The target was a DUF705 domain-containing protein from Deinococcus.

Target sequence: MTPPPLAVYVDVDETLVRNAGRARIPIPAAIQHVRELAAQGAELYCWSSGGAAYARDSAREVGLEDVFTAFLPKPQVMLDDQPVGTW

Starting antibody Fv, numbered sequentially along each chain: VH: EVQLQQSGPELVKPGASVKVSCKASGYTFTDYAMYWVKQSHGKSLEWIGYIYPGSGIASYNQKFKGKATLTVDKSSSTAFMHLNSLTSEDSAVYYCARLPDDDSLYLKYWGQGTSVTVSS VL: DIVLTQSPASLAVSLGQRATISCKASQSSTLSSDLLMNWYQQKPGQPPKLLIYAADELESAIPARFSGSGSGTDFTLNIHPVQEEDAATYYCQQQLVDPATFGGGTKLEIK

In silico complex, binder last:
Amino acid sequence: MTPPPLAVYVDVDETLVRNAGRARIPIPAAIQHVRELAAQGAELYCWSSGGAAYARDSAREVGLEDVFTAFLPKPQVMLDDQPVGTW
Amino acid sequence: EVQLQQSGPELVKPGASVKVSCKASGYTFTDYAMYWVKQSHGKSLEWIGYIYPGSGIASYNQKFKGKATLTVDKSSSTAFMHLNSLTSEDSAVYYCARLPDDDSLYLKYWGQGTSVTVSS
Amino acid sequence: DIVLTQSPASLAVSLGQRATISCKASQSSTLSSDLLMNWYQQKPGQPPKLLIYAADELESAIPARFSGSGSGTDFTLNIHPVQEEDAATYYCQQQLVDPATFGGGTKLEIK
Repeated sequence: MTPPPLAVYVDVDETLVRNAGRARIPIPAAIQHVRELAAQGAELYCWSSGGAAYARDSAREVGLEDVFTAFLPKPQVMLDDQPVGTW
Repeated sequence: EVQLQQSGPELVKPGASVKVSCKASGYTFTDYAMYWVKQSHGKSLEWIGYIYPGSGIASYNQKFKGKATLTVDKSSSTAFMHLNSLTSEDSAVYYCARLPDDDSLYLKYWGQGTSVTVSS
Repeated sequence: DIVLTQSPASLAVSLGQRATISCKASQSSTLSSDLLMNWYQQKPGQPPKLLIYAADELESAIPARFSGSGSGTDFTLNIHPVQEEDAATYYCQQQLVDPATFGGGTKLEIK
């Protein structure tokens, strides 16, 4: 039985882009790192407190839309039998 | 000092392939993406793609997928661009180029260019 | 793709006068309100040379007679006073929205 791939959740703001006044500037090193994780077989999800559509639009503009399995809002509440830090 | 030295001019027949090289010096080759740009005579510049030499992972402009293949040889600090199935539309000067650092989005260091001429 | 349209395609300017080159983008970026346009100079037989980055930042060792301005989708390169060595083709370029794109170029001649 093959172990599940590494699941990685990637934020948009201050992760894929940095804010510089009125500009939101792509971070090449972060984009590169996401591409490397994908090539290694990681399962990638993009999420943002700005919501799923914002996450998808941001990923598309930095050339990563096809790299992510899904786009999600960041949760405000979680229901889980274990604390988030144990995952 | 960052330097990008490209291979010499190529005169090739339609249907053939060509491999353009770009030898890097003056920096750690594996730390920076290498970009490739096409300039057809009398026309603007077109982004082809880039490759990170450390991982060998390339990203392509959709327009050049299937036409161009980017590779690296880490031991010689050399990036390569392979163009296949050449037609007259592939006649151009091709440049390799590099960003100044990991945080900037402009091409500062350029190779001298490699002229590829496809003629019958 | 973001299409960059430069105007004029060519211009002739007398020594010491002002050259003004426009670059307009087909759309803005959802990542920022500005495309932070870059400007390159290219002389025959040479690779492009960076002049201006992030719309208005002057690259080191570039003379102060070059300046960039603009925001959103409308950007301008100004050269004042124009000198003989400024005869070249000028390109705008954006790299904030994949894929990176270049303008069609503006050829500057000294009359």

Nothing here was measured experimentally; all structures and binding effects were computational predictions.

The first design carried light p.Asp98Thr in CDR-L3, where the aspartate shared a backbone hydrogen bond with target Glu61 and rested against Gly63. The predicted consequence for complex formation was negligible, and the starting sequence remained the working design. Threonine kept those contacts and added a hydrogen bond to the Glu61 backbone, while heavy Asp103 lost its bond to target Arg18. The main chain probably mattered more than the side chain here.

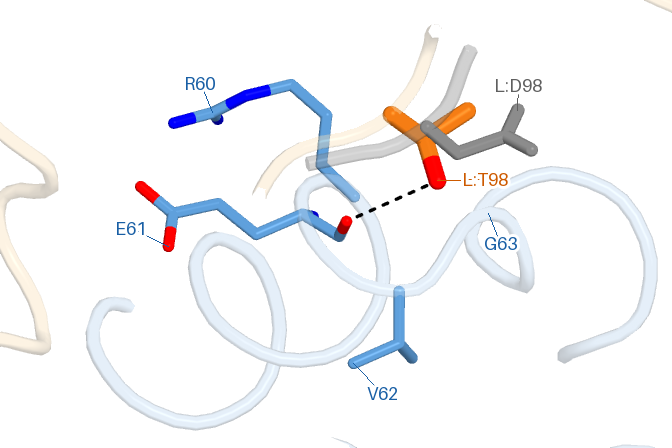
Light p.Asp98Thr beside target Glu61 and Gly63, with the old side chain gray, the new one orange and target residues blue. In every panel, a dashed line is a polar contact in that particular model; some don't hold up in repeat predictions, and the text doesn't count them.

Light p.Thr30Ser + p.Leu31Ile + p.Asp98Glu revisited that position and altered CDR-L1, where Thr30 hydrogen-bonded to target Glu61 and Leu31 lay against Val17, Arg24, Ser58 and Glu61. According to the prediction, this variant bound much like the working design, and it was not kept. Ser30 preserved the hydrogen bonds, Ile31 shifted to target Tyr54 and Ser58, and Glu98 added contact with Val62. Conserving each residue's chemistry probably made the set tolerable.

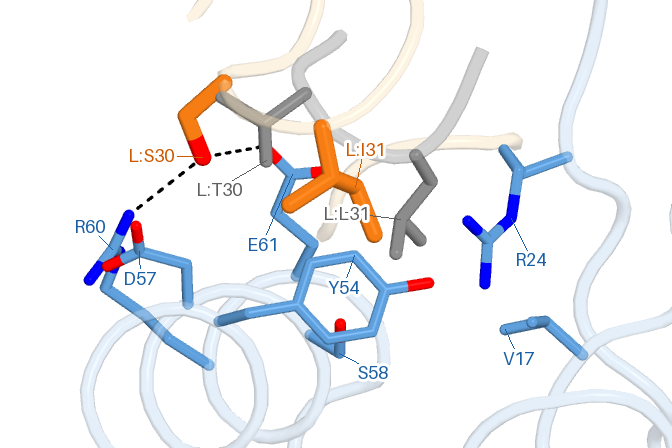
Light p.Thr30Ser + p.Leu31Ile near target Tyr54, Ser58 and Glu61.

Light p.Leu31Ala shortened the same leucine between target Arg24 and the Ser58–Glu61 stretch of helix. Placed in the working design, it shifted predicted binding sharply for the worse. No reliable complex was obtained. A methyl group was presumably too small to fill the space.

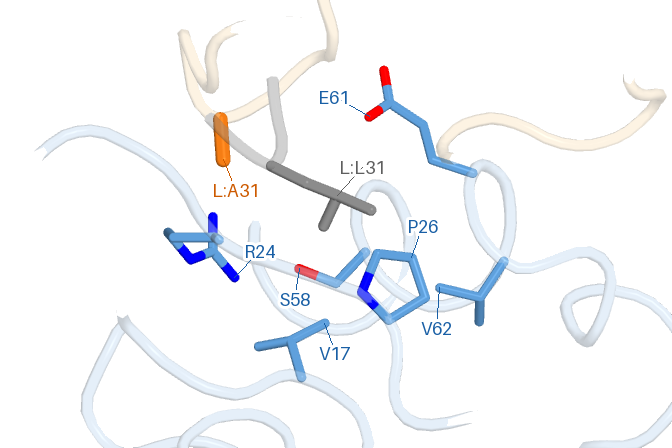
Light p.Leu31Ala, laid onto the earlier pose, near target Val17, Arg24, Ser58 and Glu61.

Next came heavy p.Ile57Leu with light p.Ser29Arg + p.Asp98Tyr. Heavy Ile57, in CDR-H2, had lain against target Arg35, Glu36 and Ala39, while light Ser29 and Asp98 both hydrogen-bonded to Glu61. The computed consequence was a loss of binding. The pose was too uncertain to show which substitution was responsible, or whether arginine could pair with Glu61.

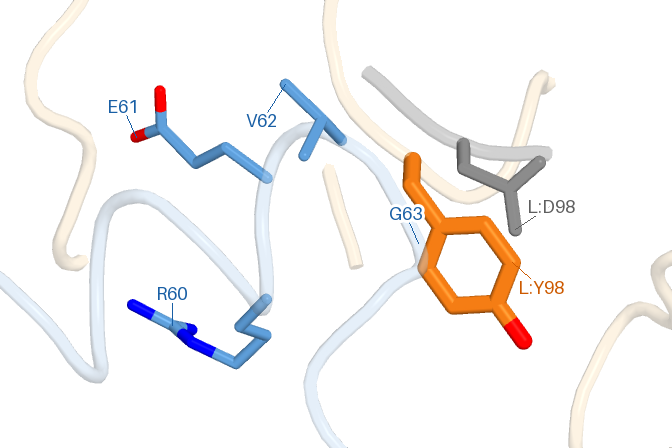
Light p.Asp98Tyr beside target Glu61, Val62 and Gly63.

Light p.Leu31Phe put an aromatic ring where leucine had touched target Val17, Arg24, Ser58 and Glu61. This variant was predicted to bind better and became the working design. Phenylalanine kept those neighbors and also reached Pro26, Tyr54 and Val62, suggesting that a broader nonpolar surface filled the site more completely. Elsewhere, light Asp56 gained a salt bridge to target Arg22, while light Ser33 lost its hydrogen bonds to that residue.

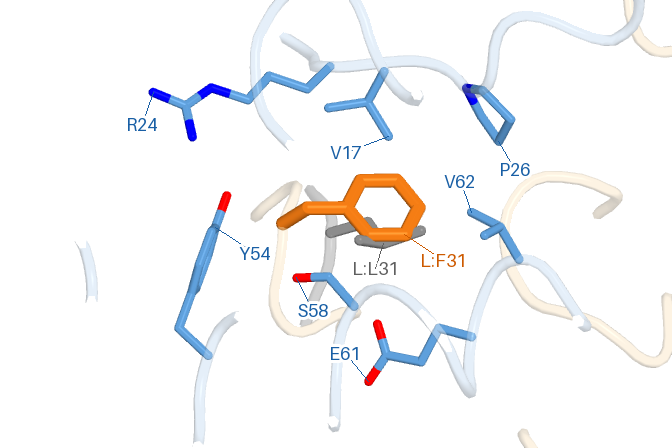
Light p.Leu31Phe among target Arg24, Pro26, Tyr54, Ser58 and Val62.

Heavy p.Tyr52Val + p.Ile57Val were then combined with light p.Ser33Gln. Heavy Tyr52 had rested on target Gln32 and Ile57 on Arg35 and Glu36, while light Ser33 only grazed Arg22. The set shifted predicted binding favorably and was carried forward. Both valines kept their predecessors' partners, and Gln33 lay along Arg22, hydrogen-bonding through backbone and side chain. Heavy Ser55 gained a hydrogen bond to target Glu36, although light Thr30 lost one to Glu61. A closer fit of CDR-H2 and a firmer hold on Arg22 were both plausible, but their contributions could not be separated.

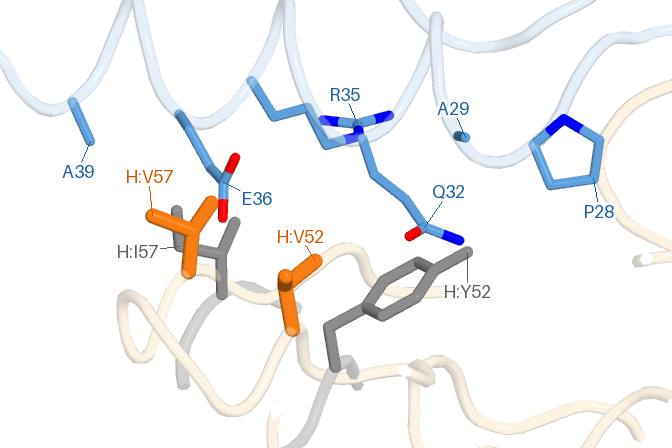
Heavy p.Tyr52Val + p.Ile57Val against target Gln32, Arg35 and Glu36.

Light p.Leu36Ile moved the branch point of a CDR-L1 side chain that sat on target Ala23 and Ile25. The consequence was a large loss in predicted binding, with no dependable pose. Since size and hydrophobicity were conserved, this strand surface probably required leucine's particular shape.

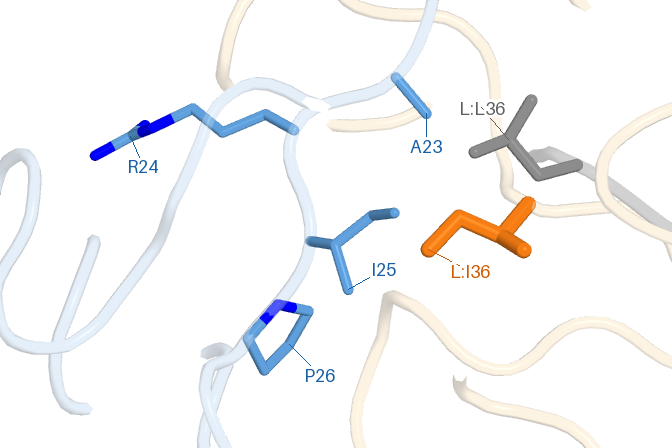
Light p.Leu36Ile near target Ala23 and Ile25.

Another design joined heavy p.Leu99Val + p.Leu105Ile to light p.Ser32Gln. In CDR-H3, Leu99 had touched target Pro28 and Leu105 had covered Ile25, Pro26 and Pro28; light Ser32 had contacted Ala23 and hydrogen-bonded to the Arg24 backbone. The prediction was for far worse binding, and the complex was left undefined. Altered packing on the prolines or crowding by glutamine could have contributed, but neither was isolated.

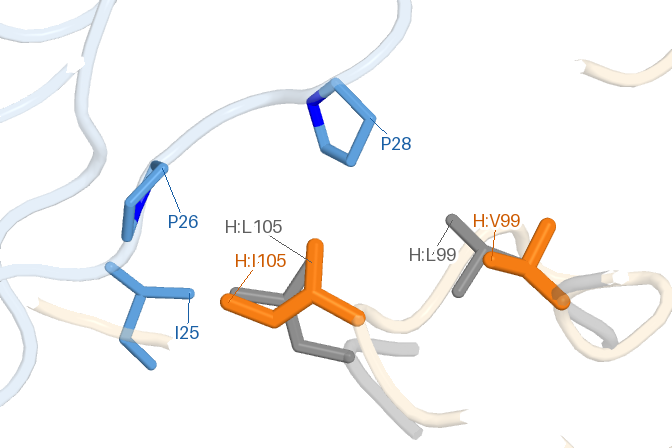
Heavy p.Leu99Val + p.Leu105Ile, laid onto the earlier pose, over target Ile25, Pro26 and Pro28.

Heavy p.Ser59Gly was tried with light p.Phe31Asp + p.Leu96His. Heavy Ser59 had hydrogen-bonded to target Arg35, light Phe31 by then lay against Arg24, Tyr54, Asp57 and Ser58, and light Leu96 made only glancing contacts around Pro26. Together the substitutions shifted predicted binding strongly downward and left no trustworthy pose. A carboxylate replacing the ring near target Asp57 and Glu61 was a likely liability, though the other changes may have shared the blame.

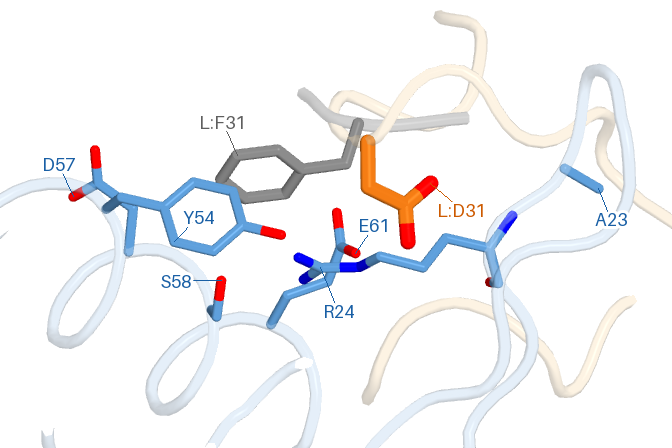
Light p.Phe31Asp, laid onto the earlier pose, near target Arg24, Tyr54, Asp57 and Glu61.

Light p.Gln33Glu charged the side chain that lay along target Arg22 and hydrogen-bonded to it. It made essentially no difference to computed binding, so glutamine stayed. Glutamate kept the backbone bond and the packing, trading the side-chain hydrogen bond for a salt bridge. The cost of stripping water from the charges may have offset their attraction.

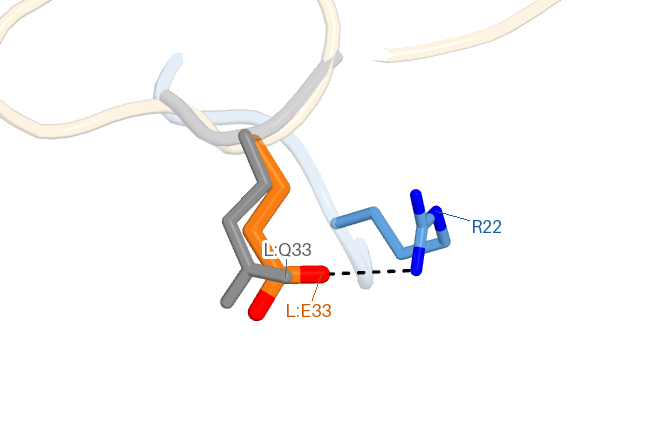
Light p.Gln33Glu beside target Arg22.

Heavy p.Ser59Tyr enlarged the CDR-H2 residue that touched and hydrogen-bonded to target Arg35. The variant was predicted to bind far worse than the working design. Without a credible pose, the contacts offered no explanation beyond the possible loss of serine's hydrogen bond in this background.

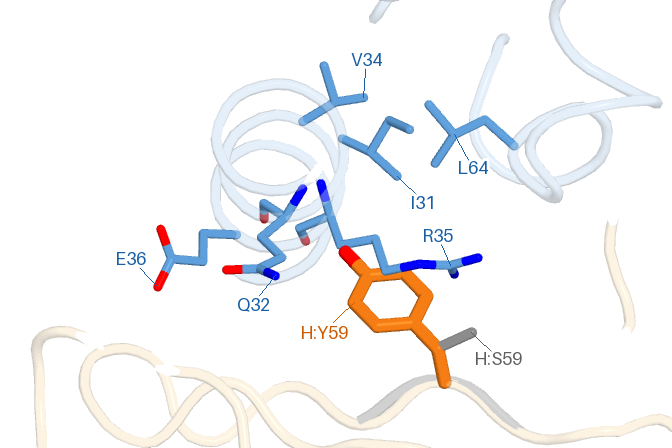
Heavy p.Ser59Tyr, laid onto the earlier pose, near target Ile31, Gln32 and Arg35.

Light p.Leu36Tyr returned to the leucine on target Ala23 and Ile25. It shifted predicted binding very unfavorably, and no settled complex emerged. Alongside the isoleucine result, this suggested a closely fitted site that accepted neither different branching nor a larger ring.

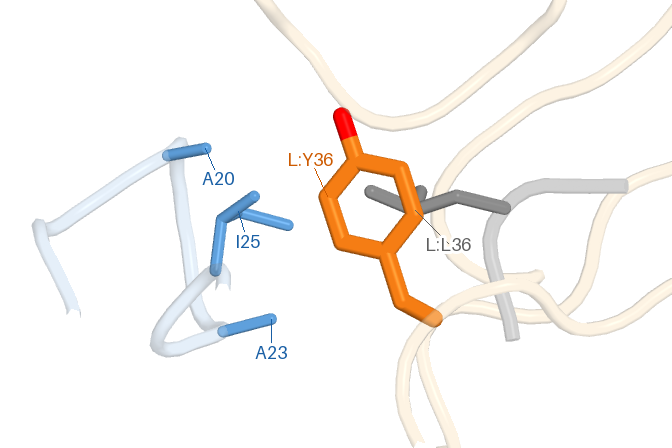
Light p.Leu36Tyr near target Ala20, Ala23 and Ile25.

Heavy p.Tyr35Phe removed the hydroxyl from a CDR-H1 residue that only brushed target Pro28 and Gln32. The computed consequence was a severe loss of binding, with an uncertain pose. Such slight contacts did not explain the result; the hydroxyl may have supported neighboring antibody loops.

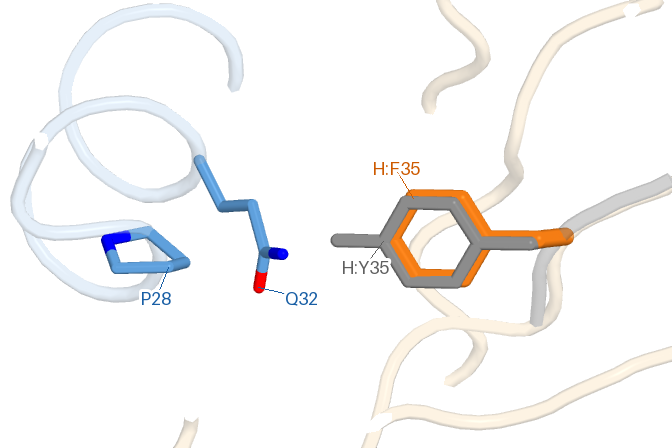
Heavy p.Tyr35Phe near target Pro28 and Gln32.

Heavy p.Val57Leu accompanied light p.Ser29Lys + p.Leu36Ala. Heavy Val57 had contacted target Arg35 and Glu36, light Ser29 had hydrogen-bonded to Glu61, and light Leu36 had covered Ala23 and Ile25. Binding was predicted to be much worse, and no pose could be trusted. Losing Leu36 was a reasonable suspect, although leucine at heavy 57 and a basic residue at light 29 had also appeared together in an earlier loss.

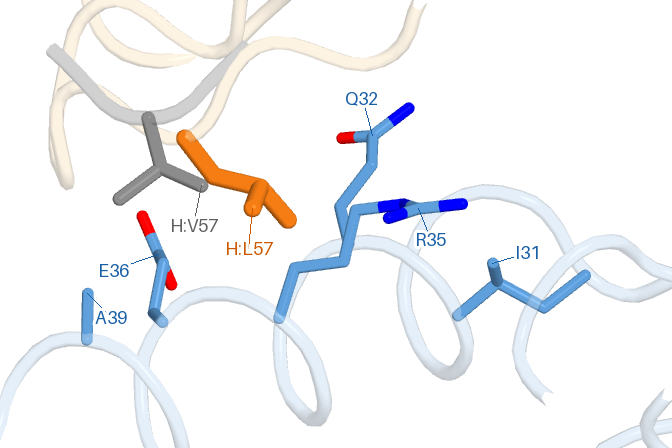
Heavy p.Val57Leu, laid onto the earlier pose, near target Arg35, Glu36 and Ala39.

Heavy p.Ser59Tyr + p.Asp102Glu + p.Leu105Val changed CDR-H2 and CDR-H3 together. Ser59 had hydrogen-bonded to target Arg35, Asp102 had no persistent partner, and Leu105 had covered Ile25, Pro26 and Pro28. The combination shifted predicted binding favorably and became the working design. Tyr59 lay against Arg35 without the hydrogen bond, Glu102 touched target Ala29 and bonded to it backbone to backbone, and Val105 kept leucine's partners. Since Tyr59 alone had been strongly unfavorable, the CDR-H3 changes may have adjusted the fit enough to accommodate it, but no single substitution could be credited.

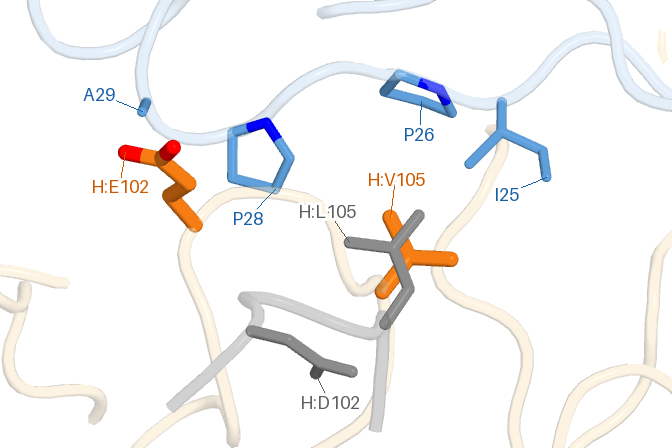
Heavy p.Asp102Glu + p.Leu105Val beside target Ile25, Pro26, Pro28 and Ala29.

Heavy p.Tyr50Leu + p.Leu99Ala were paired with light p.Phe31Tyr. Heavy Tyr50 had rested on target Gln32 and hydrogen-bonded to Arg35, heavy Leu99 had touched Pro28, and light Phe31 had contacted Arg24, Tyr54, Asp57 and Ser58. The predicted consequence was a large loss of binding. Leu50 kept Gln32 but lost the bond to Arg35, Ala99 had no lasting contact, and Tyr31 hydrogen-bonded to Asp57 while leaving Ser58. The new bond apparently could not offset the losses, whose individual weights remained unknown.

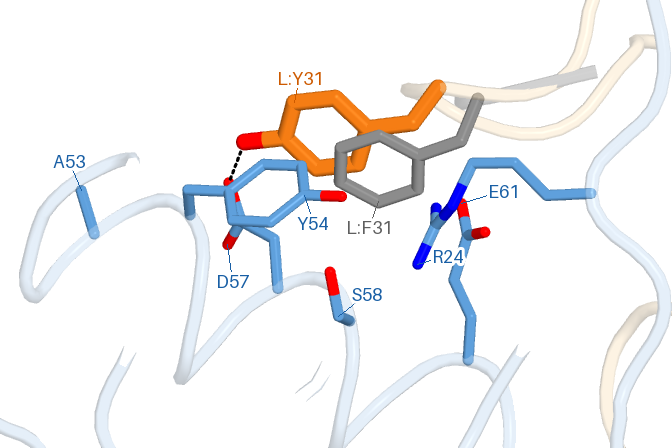
Light p.Phe31Tyr near target Arg24, Tyr54, Asp57 and Ser58.

The best design overall carried heavy p.Tyr52Val + p.Ile57Val + p.Ser59Tyr + p.Asp102Glu + p.Leu105Val and light p.Leu31Phe + p.Ser33Gln. It had a confidently modelled interface and was predicted to bind far better than the starting antibody.

Final sequence: VH: EVQLQQSGPELVKPGASVKVSCKASGYTFTDYAMYWVKQSHGKSLEWIGYIVPGSGVAYYNQKFKGKATLTVDKSSSTAFMHLNSLTSEDSAVYYCARLPDEDSVYLKYWGQGTSVTVSS VL: DIVLTQSPASLAVSLGQRATISCKASQSSTFSQDLLMNWYQQKPGQPPKLLIYAADELESAIPARFSGSGSGTDFTLNIHPVQEEDAATYYCQQQLVDPATFGGGTKLEIK

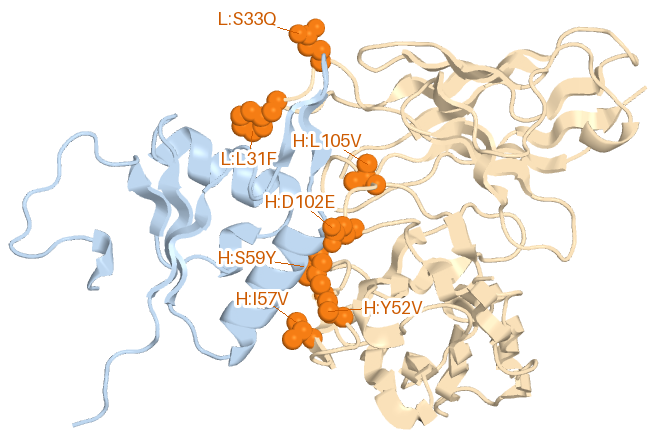
The final complex, with the target pale blue, the antibody pale orange and the substituted side chains as orange spheres.

On the light chain, the predictions favored a large nonpolar residue at 31, best of all phenylalanine, between target Arg24 and the Tyr54–Ser58 helix, and leucine at 36 on Ala23 and Ile25. Glutamine or glutamate at light 33 suited target Arg22, which also formed a salt bridge with light Asp34. Target Glu61 was held by small polar residues at light 29 and 30 and the backbone of light 98.

On the heavy chain, the favored arrangement placed Leu99 and Val105 on the target's Ile25–Pro28 patch and Glu102 against Ala29. Along the Gln32–Glu36 helix, it combined compact valines at 52 and 57 with hydrogen bonds from Tyr50 and Ser55. Tyrosine at heavy 59 was favored only alongside the CDR-H3 substitutions.

The predictions argued most directly against shrinking light 31 to alanine, replacing light Leu36 or removing the hydroxyl of heavy Tyr35. Aspartate at light 31, basic residues at light 29, leucine at heavy 57 and smaller residues at heavy 50 or 99 appeared only in unfavorable combinations, so the case against each was less certain.